# Substitutions in a nanobody directed at a Burkholderiaceae nucleotidyl transferase domain protein

Target, a polymerase nucleotidyl transferase domain-containing protein (possibly a single domain of it): MRPSEALARHRVEVLRILDAAGVQSVRVFGSVARGEDTEESDLDLWIDAPPGFTLLDLGRLIADLKELLGVPVDIGTGFRTQRIADDVARDAKPLRVWLASMADGEGNAT

Starting nanobody (VHH): DVQLVESGGGLVQPGGSLRLSCAASESISHIFLMAWYRQGPGEQRELVAVIDIFGETDYADSVKGRFTISRDNAKNMVYLLMSNLRPEDTAVYYCNRIARPPWGQGTQVTVSS

Modelled complex:
């Protein structure tokens, strides 16, 4: 299953997990955001971490989403280098906007 | 796919030290998080240490101040230096990219008085 399909299929629980982790600003980027993902692709997410969010919290969030979606998940946060920031800025989309575009493509043709 | 092989485990007395090694089959320089997990008898696998691509680290409370994770991207290695070991640190230790199958065989650490 492609990460885009898994993400759209599990949208309610994905958002629930992210809300429970206290993460409000989530972006999808990489091949999923470009509409180019394959069954070999990772789901690439970028988050703005809430105050007190640790690398252990990030690791737990990755594991929870991977278990739910059945696909590899990578989550980044912070802008430590310009190259990483440029990659995210180039193709990142807010997750809720991306999910809305998928629902429109699936059912709201008129 | 990156294969990860753990080594350096053994039998040690309480208060002792060990350094675990994790050899990667490919470059790890692009991998955002590398981690050590452990699994004691009859327990679930627990995340104990994590290091990001920038070299920032974090640890489970149970090992904080005693364990040190490091990565050497030039050698494709991740390490776990364990100091002041306790009997409750007895477990099989696994290196991973964050809950990403397949898991390696792990390396057994036994702390016994």
């Amino acid at each position: 299953m492609r990460p885009s399909e898994a993400l759209a299929r599990h949208r309610v629980e994905v958002l629930r997990i992210l809300d429970a982790a206290g993460v409000q600003s989530v972006r999808v980027f990489g091949s999923v955001a470009r509409g180019e993902d394959t069954e070999e692709s990772d789901l690439d997410l970028w988050i703005d971490a809430p105050p007190g969010f640790t690398l252990l919290d990030l690791g737990r969030l990755i594991a929870d989403l991977k278990e739910l979606l059945g696909v590899p998940v990578d989550i980044g946060t912070g802008f430590r280098t310009q190259r990483i920031a440029d990659d995210v800025a180039r193709d990142a989309k807010p997750l809720r906007v991306w999910l809305a575009s998928m629902a429109d493509g699936e059912g709201n043709a008129t | 796919d990156v294969q990860l092989v753990e080594s350096g485990g053994g039998l040690v007395q309480p208060g002792g030290s060990l350094r675990l090694s994790c050899a990667a089959s490919e470059s790890i320089s692009h991998i955002f998080l590398m981690a050590w997990y452990r699994q004691g008898p009859g327990e679930q696998r627990e995340l104990v240490a994590v290091i990001d691509i920038f070299g920032e680290t974090d640890y489970a409370d149970s090992v904080k101040g005693r364990f040190t994770i490091s990565r050497d991207n030039a050698k494709n290695m991740v390490y776990l230096l364990m100091s002041n070991l306790r009997p409750e640190d007895t477990a099989v230790y696994y290196c991973n990219r964050i809950a990403r199958p397949p898991w390696g065989q792990g390396t057994q650490v036994t702390v016994s008085s």

Residues are numbered sequentially along each chain, not by an antibody scheme. In the starting model, the nanobody's CDR2 and framework covered the target's helical leucines L55 and L56, with CDR2 also reaching target R80. CDR1 lay against target L58, and CDR3 extended from target G59 and I62 to the loop residues D42 and P72.

All structures and effects on binding reported here were computed, not measured. Each design was compared with the baseline, the best sequence up to that point, and all substitutions were in the nanobody.

## Design 1: L33->F + D52->P

Binder L33 (CDR1) rested against target L58, and binder D52 (CDR2) against target L55. Computed binding went down with the two substitutions, and no reliable complex was obtained. Phenylalanine may have crowded the site, or proline may have distorted CDR2.

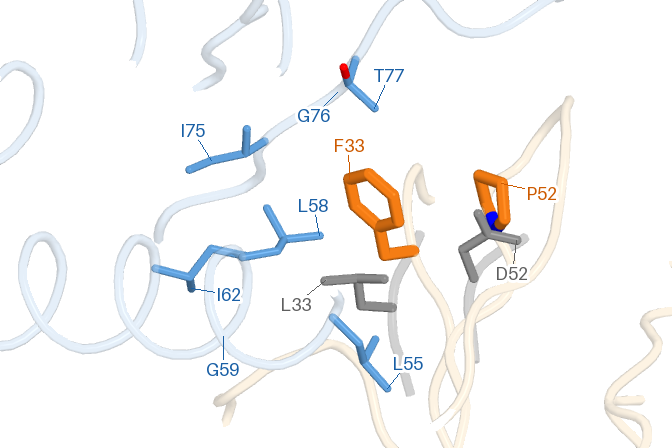
L33->F + D52->P near target L55 and L58, with old side chains gray, new ones orange and target residues blue. Each close-up shows one of several predicted models, with close polar atoms joined by dashes; the text follows the consensus of the predictions, so the two can differ.

## Design 2: D52->P + T57->H + D58->E

In CDR2, D52 contacted target L55 and T57 grazed it. Binder D58 hydrogen-bonded to target T54 and the backbone of target L55 and L56, and lay against both leucines. The design underperformed in silico, with its placement uncertain. Glutamate keeps the charge but may be too long for those bonds, although the proline shared with design 1 was also suspect.

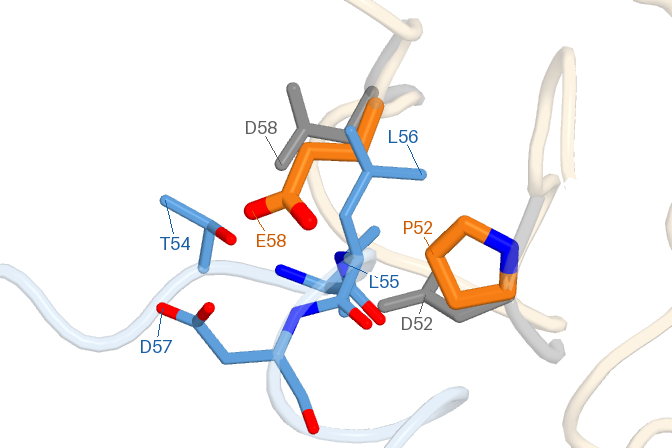
D58->E + D52->P, laid onto the baseline pose, beside target T54, L55 and L56.

## Design 3: F54->Y

Binder F54 (CDR2) lay against target R80 and I84. Predicted affinity rose with tyrosine. The ring kept both contacts, and the new residue also met target G78 and hydrogen-bonded to its backbone. The added hydroxyl probably supplied a polar anchor at no cost in packing. This design became the baseline.

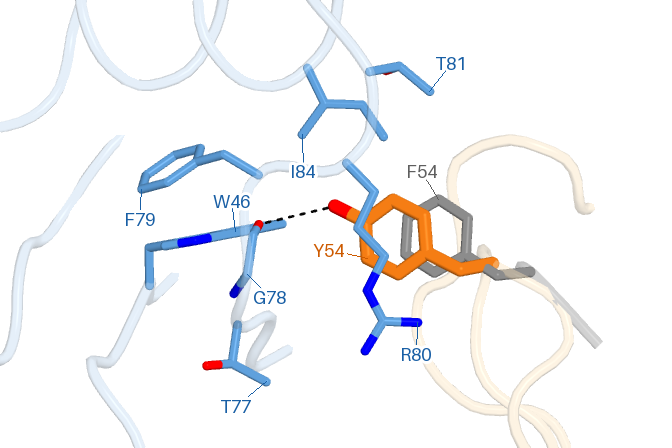
F54->Y among target G78, R80 and I84.

## Design 4: Y54->L

Binder Y54 held the hydrogen bond to target G78 and the contacts with target R80 and I84. Leucine was computed to be strongly unfavorable, and the nanobody could not be placed reliably. Since phenylalanine had served without a hydroxyl, the broad aromatic ring was probably the important loss.

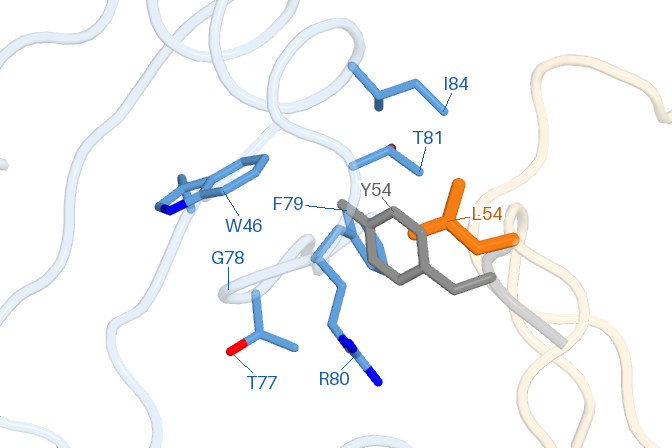
Y54->L beside target G78, R80 and I84.

## Design 5: D52->L + E56->L + I98->H

Binder D52 touched target L55, binder E56 (CDR2) formed a salt bridge with target R80, and I98 (CDR3) sat against target G59 and I62. Computed binding went down sharply, leaving no trustworthy pose. Removing a charge pair and putting a polar ring against a nonpolar helix face were both plausible costs, but no substitution was isolated.

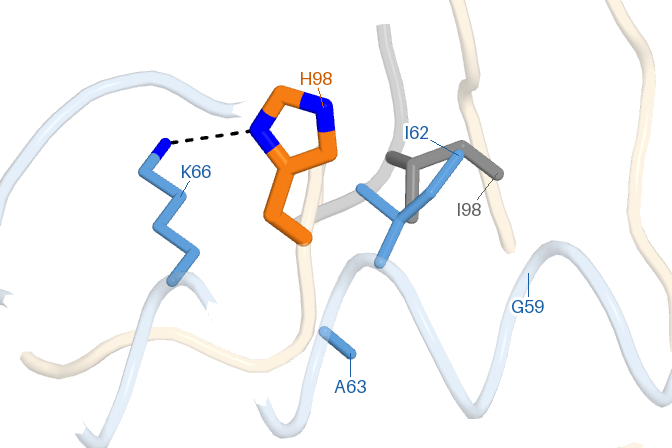
I98->H facing target G59, I62, A63 and K66.

## Design 6: T57->V + D58->L + R97->K

Binder T57 skimmed target L55, binder D58 bonded to the backbone of target L55 and L56, and R97 (CDR3) formed salt bridges with target D42 and D74. These substitutions were predicted to weaken binding greatly, and the complex was poorly defined. A leucine side chain cannot accept hydrogen bonds, and lysine may bridge two carboxylates less readily than arginine.

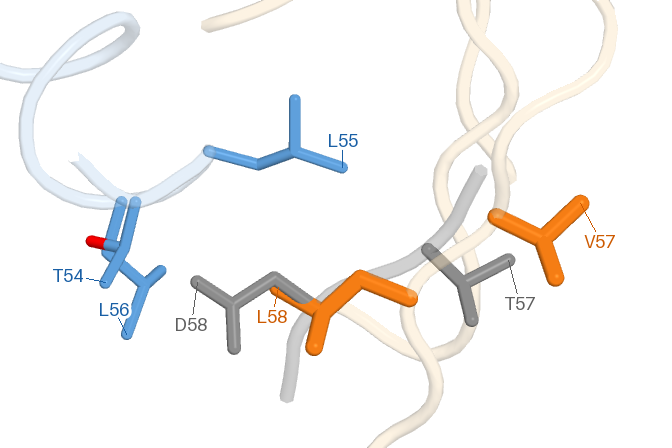
D58->L + T57->V next to target T54, L55 and L56.

## Design 7: F32->N + I98->V + R100->H

Binder F32 (CDR1) lay among target W46, L58, I75, G76 and T77. In CDR3, I98 met target G59 and I62, while R100 paired with target D42 and touched K66 and P72. Predicted affinity fell steeply, and no dependable pose emerged. Placing a small polar asparagine in largely nonpolar surroundings may have been costly, though the three effects could not be separated.

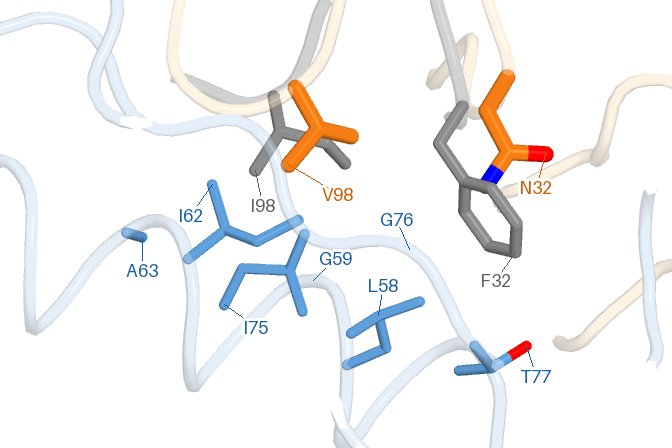
F32->N + I98->V near target L58, G59, I62 and I75.

## Design 8: M34->L

Binder M34 (CDR1) made no lasting contact with the target. Computed binding was essentially unchanged with leucine, which also stayed clear of the interface, as might be expected for a conservative exchange away from it. The substitution was not kept.

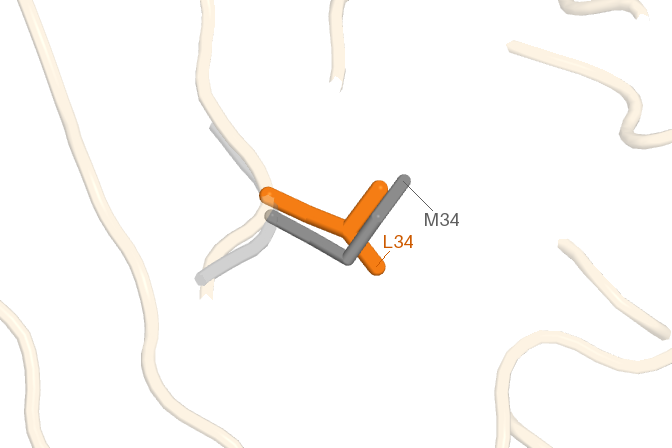
M34->L, with no target residue near enough to be drawn.

## Design 9: R100->H + P101->D

Binder R100 formed a salt bridge with target D42 and contacted K66 and P72, while P101 (CDR3) only brushed target K66. The pair outperformed the baseline in silico. H100 retained just the P72 contact, D101 formed a salt bridge with target K66, and binder A99 came against target A63. Moving from a positive to a negative charge near this lysine may have outweighed the lost D42 pairing. Both substitutions were carried forward.

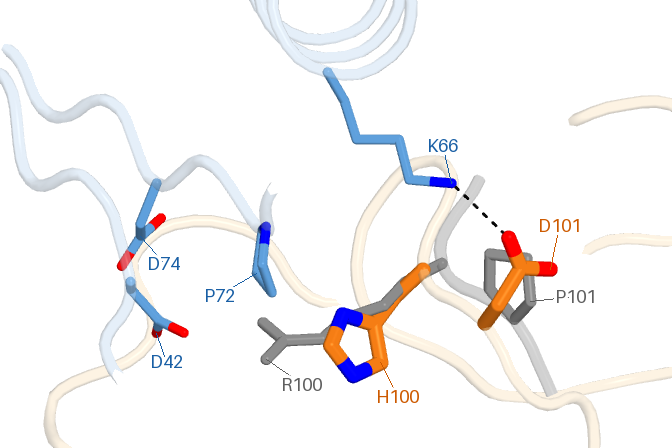
R100->H + P101->D with target D42, K66, P72 and D74.

## Design 10: D58->H

Binder D58 lay against target L55 and L56 and hydrogen-bonded to their backbone. Histidine alone was computed to be highly unfavorable, and no credible pose remained. Backbone NH groups near the start of a helix often lack partners and suit a compact carboxylate, a role that a bulkier, mostly neutral ring probably could not fill.

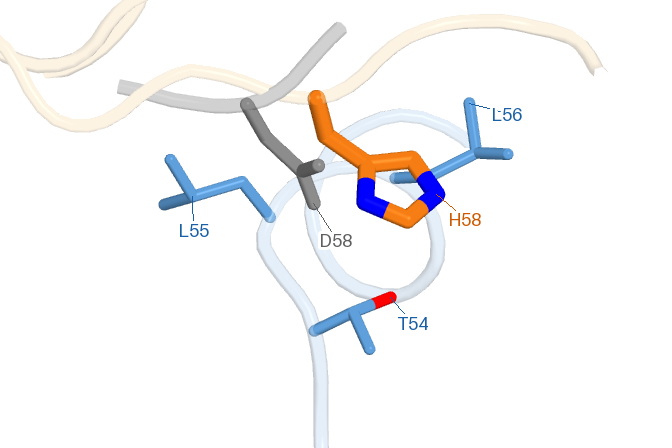
D58->H beside target T54, L55 and L56.

## Design 11: I53->M + Y59->F

In CDR2, I53 contacted target I84 and Y59 lightly touched target L56. Predicted affinity fell markedly. Binder F59 kept the marginal contact, but M53 made no steady one, and binder Y54 also lost target I84. CDR2 may have loosened at this edge, although these small changes did not readily explain so large a drop.

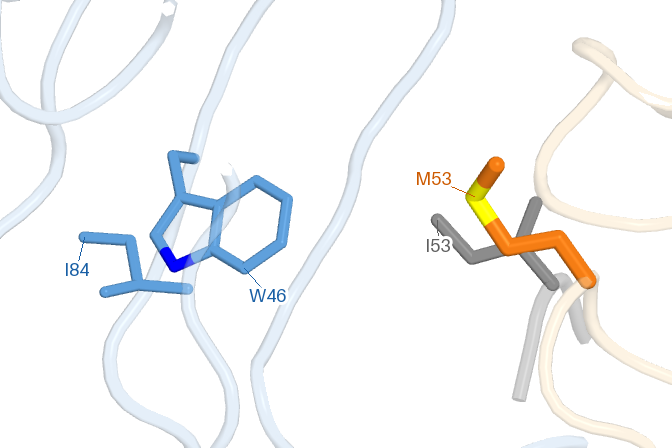
I53->M near target W46 and I84.

## Design 12: I53->S + I98->V + A99->G

Binder I53 touched target I84, I98 touched target G59 and I62, and A99 (CDR3) touched target A63. Computed binding went up, and this design became the baseline.

The pose shifted. V98 kept isoleucine's contacts, and G99 formed a backbone-to-backbone hydrogen bond with V73 in a target strand. Framework L47 gained target G59, whereas S53 left the interface, binder F32 lost target I75 and G76, and binder L33 lost target L58. The smaller CDR3 residues may have let the loop approach the strand, though none was tested alone. With I98->V and R100->H now both accommodated, F32->N became the likeliest cause of the drop in design 7.

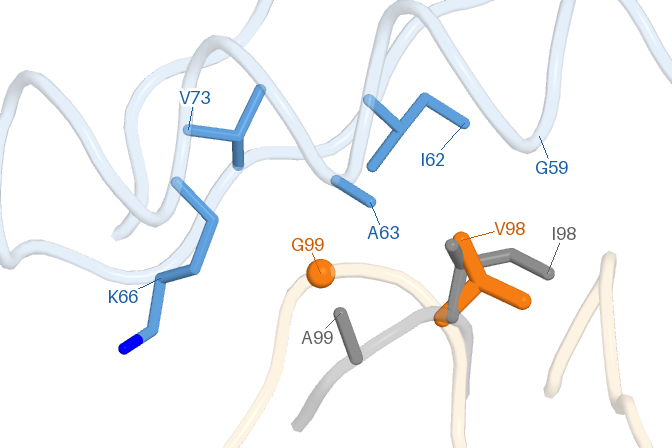
I98->V + A99->G near target G59, I62, A63 and V73.

## Design 13: D58->M + G99->S + D101->Q

Binder D58 hydrogen-bonded to target T54 and the L56 backbone, G99 bonded to target V73, and D101 paired with target K66. The design badly underperformed in silico. In a shifted pose, M58 touched target T54 and L55 without hydrogen bonds, the S99 backbone bonded to target K66 instead, and Q101 disengaged. Framework L47 traded target L56 and G59 for L55. Losing polar anchors in both loops probably outweighed the new contacts.

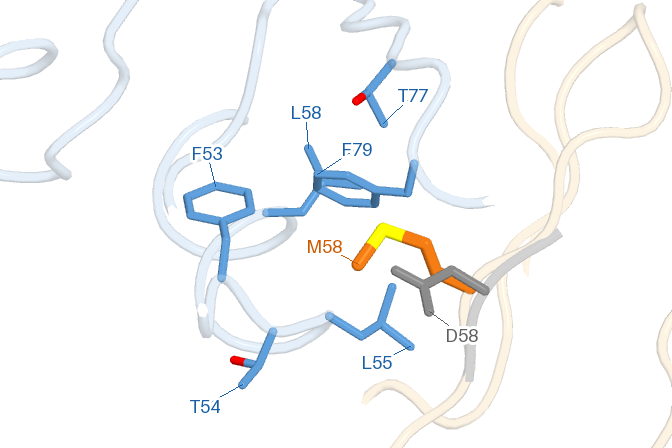
D58->M near target T54 and L55, with the baseline binder laid onto the new pose.

## Design 14: F32->W + L33->I + D101->E

Binder F32 now contacted target R80, L33 contacted target L55, and D101 paired with target K66. The combination was predicted to weaken binding substantially. Yet W32 reached target F29, W46, I75, G76 and I84, I33 touched target L55 and L58, E101 kept the salt bridge, and binder E56 regained one with target R80. These richer contacts did not account for the outcome.

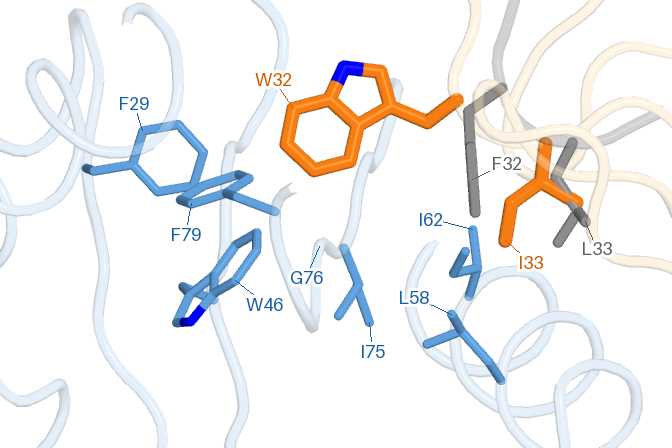
F32->W + L33->I among target F29, W46, L58 and I75.

## Design 15: G99->T + D101->Y

Binder G99 bonded to the backbone of target V73, and D101 to the side chain of target K66. Computed binding went down steeply. T99 lay against target D74 without the V73 bond, while Y101 met target K66 and G70 and hydrogen-bonded to the K66 backbone. Binder V98 and H100 also bonded to K66, but H100 lost target P72. The larger residues appeared to have pushed CDR3 out of its arrangement along the strand.

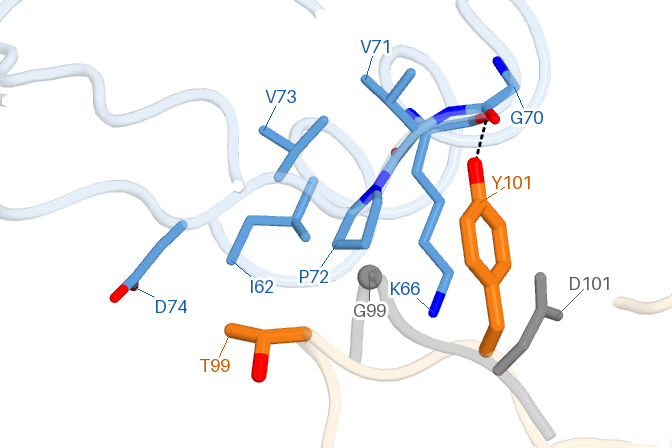
G99->T + D101->Y with target K66, G70, V73 and D74.

## Design 16: G99->Q

Binder G99 contacted target V73 through its main chain. With glutamine, predicted affinity fell sharply and the pose became unreliable. Together with the serine and threonine designs, this single substitution suggested that the close approach to the strand needed glycine's small size or backbone freedom.

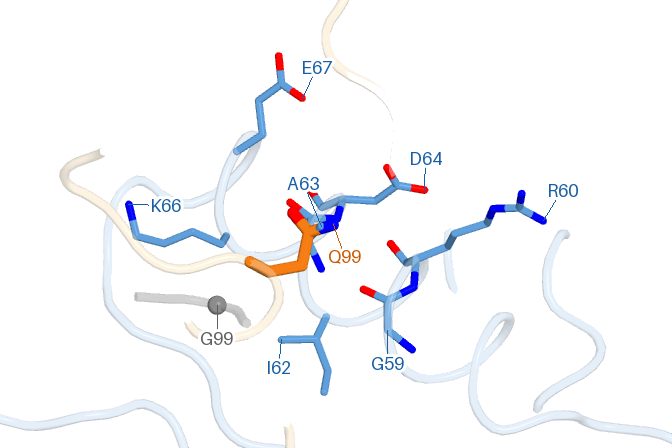
G99->Q, laid onto the baseline pose, near target I62, A63 and K66.

## Design 17: V50->L + D58->A

Binder V50 (CDR2) and D58 both lay against target L55 and L56, and D58 hydrogen-bonded to target T54 and the L56 backbone. The pair was computed to be unfavorable. L50 and A58 still touched both leucines, but the hydrogen bonds were gone. Their loss was the likelier cause, though the extra bulk of L50 may have contributed.

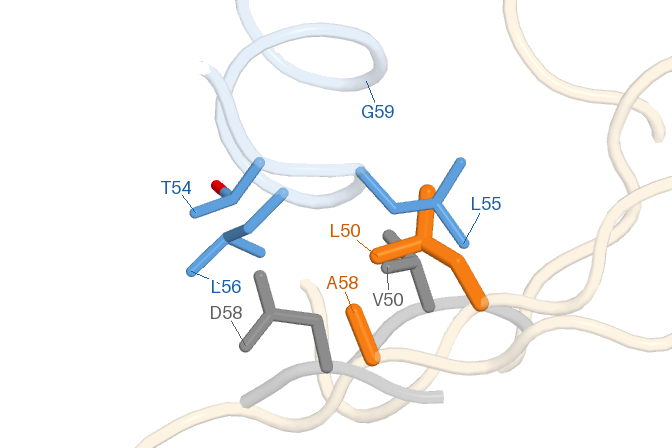
D58->A + V50->L beside target T54, L55 and L56.

## Design 18: D101->G

Binder D101 formed the salt bridge with target K66. Predicted affinity held about level with glycine. G101 only grazed the lysine, while binder H100 gained a hydrogen bond to target D74. Either the salt bridge contributed little or the new bond compensated for it. The baseline was retained.

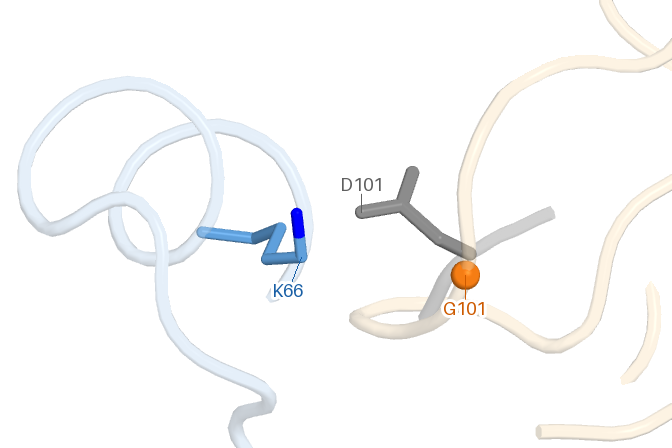
D101->G beside target K66.

## The best design

Design 12 was best overall, carrying I53->S + F54->Y + I98->V + A99->G + R100->H + P101->D relative to the start. Its predicted binding was far better than that of the starting nanobody, and its interface was modelled with moderate confidence.

Final sequence: DVQLVESGGGLVQPGGSLRLSCAASESISHIFLMAWYRQGPGEQRELVAVIDSYGETDYADSVKGRFTISRDNAKNMVYLLMSNLRPEDTAVYYCNRVGHDPWGQGTQVTVSS

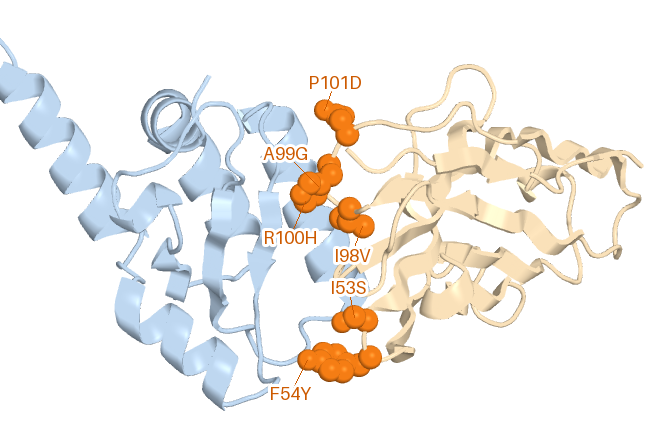
The final complex, with the target pale blue, the binder pale orange and side chains that differ from the start shown as orange spheres.

## What the predictions favor at this site

The predictions favored nonpolar cover for the target helix, with polar anchors on either side. Binder L33, L47 and V50 covered target L55 and L56, while V98 faced target G59 and I62. Aspartate was preferred at binder position 58, bonding to target T54 and the L56 backbone. Every design that replaced it lost predicted affinity, although only histidine was tested alone.

Aromatic residues at binder positions 32 and 54 met target R80. Tyrosine was best at 54, though its bond to target G78 was not among the final contacts. In CDR3, the favored arrangement paired R97 with target D74, set H100 against target P72, and let G99 bond to the target V73 backbone. Binder D101 complemented target K66 but appeared dispensable.

The clearest things to avoid were leucine at binder position 54, histidine at 58 and glutamine at 99. Other polar side chains at 99, proline or leucine at 52, and asparagine or tryptophan at 32 were disfavored only in combinations. Additional contacts alone did not ensure stronger predicted binding.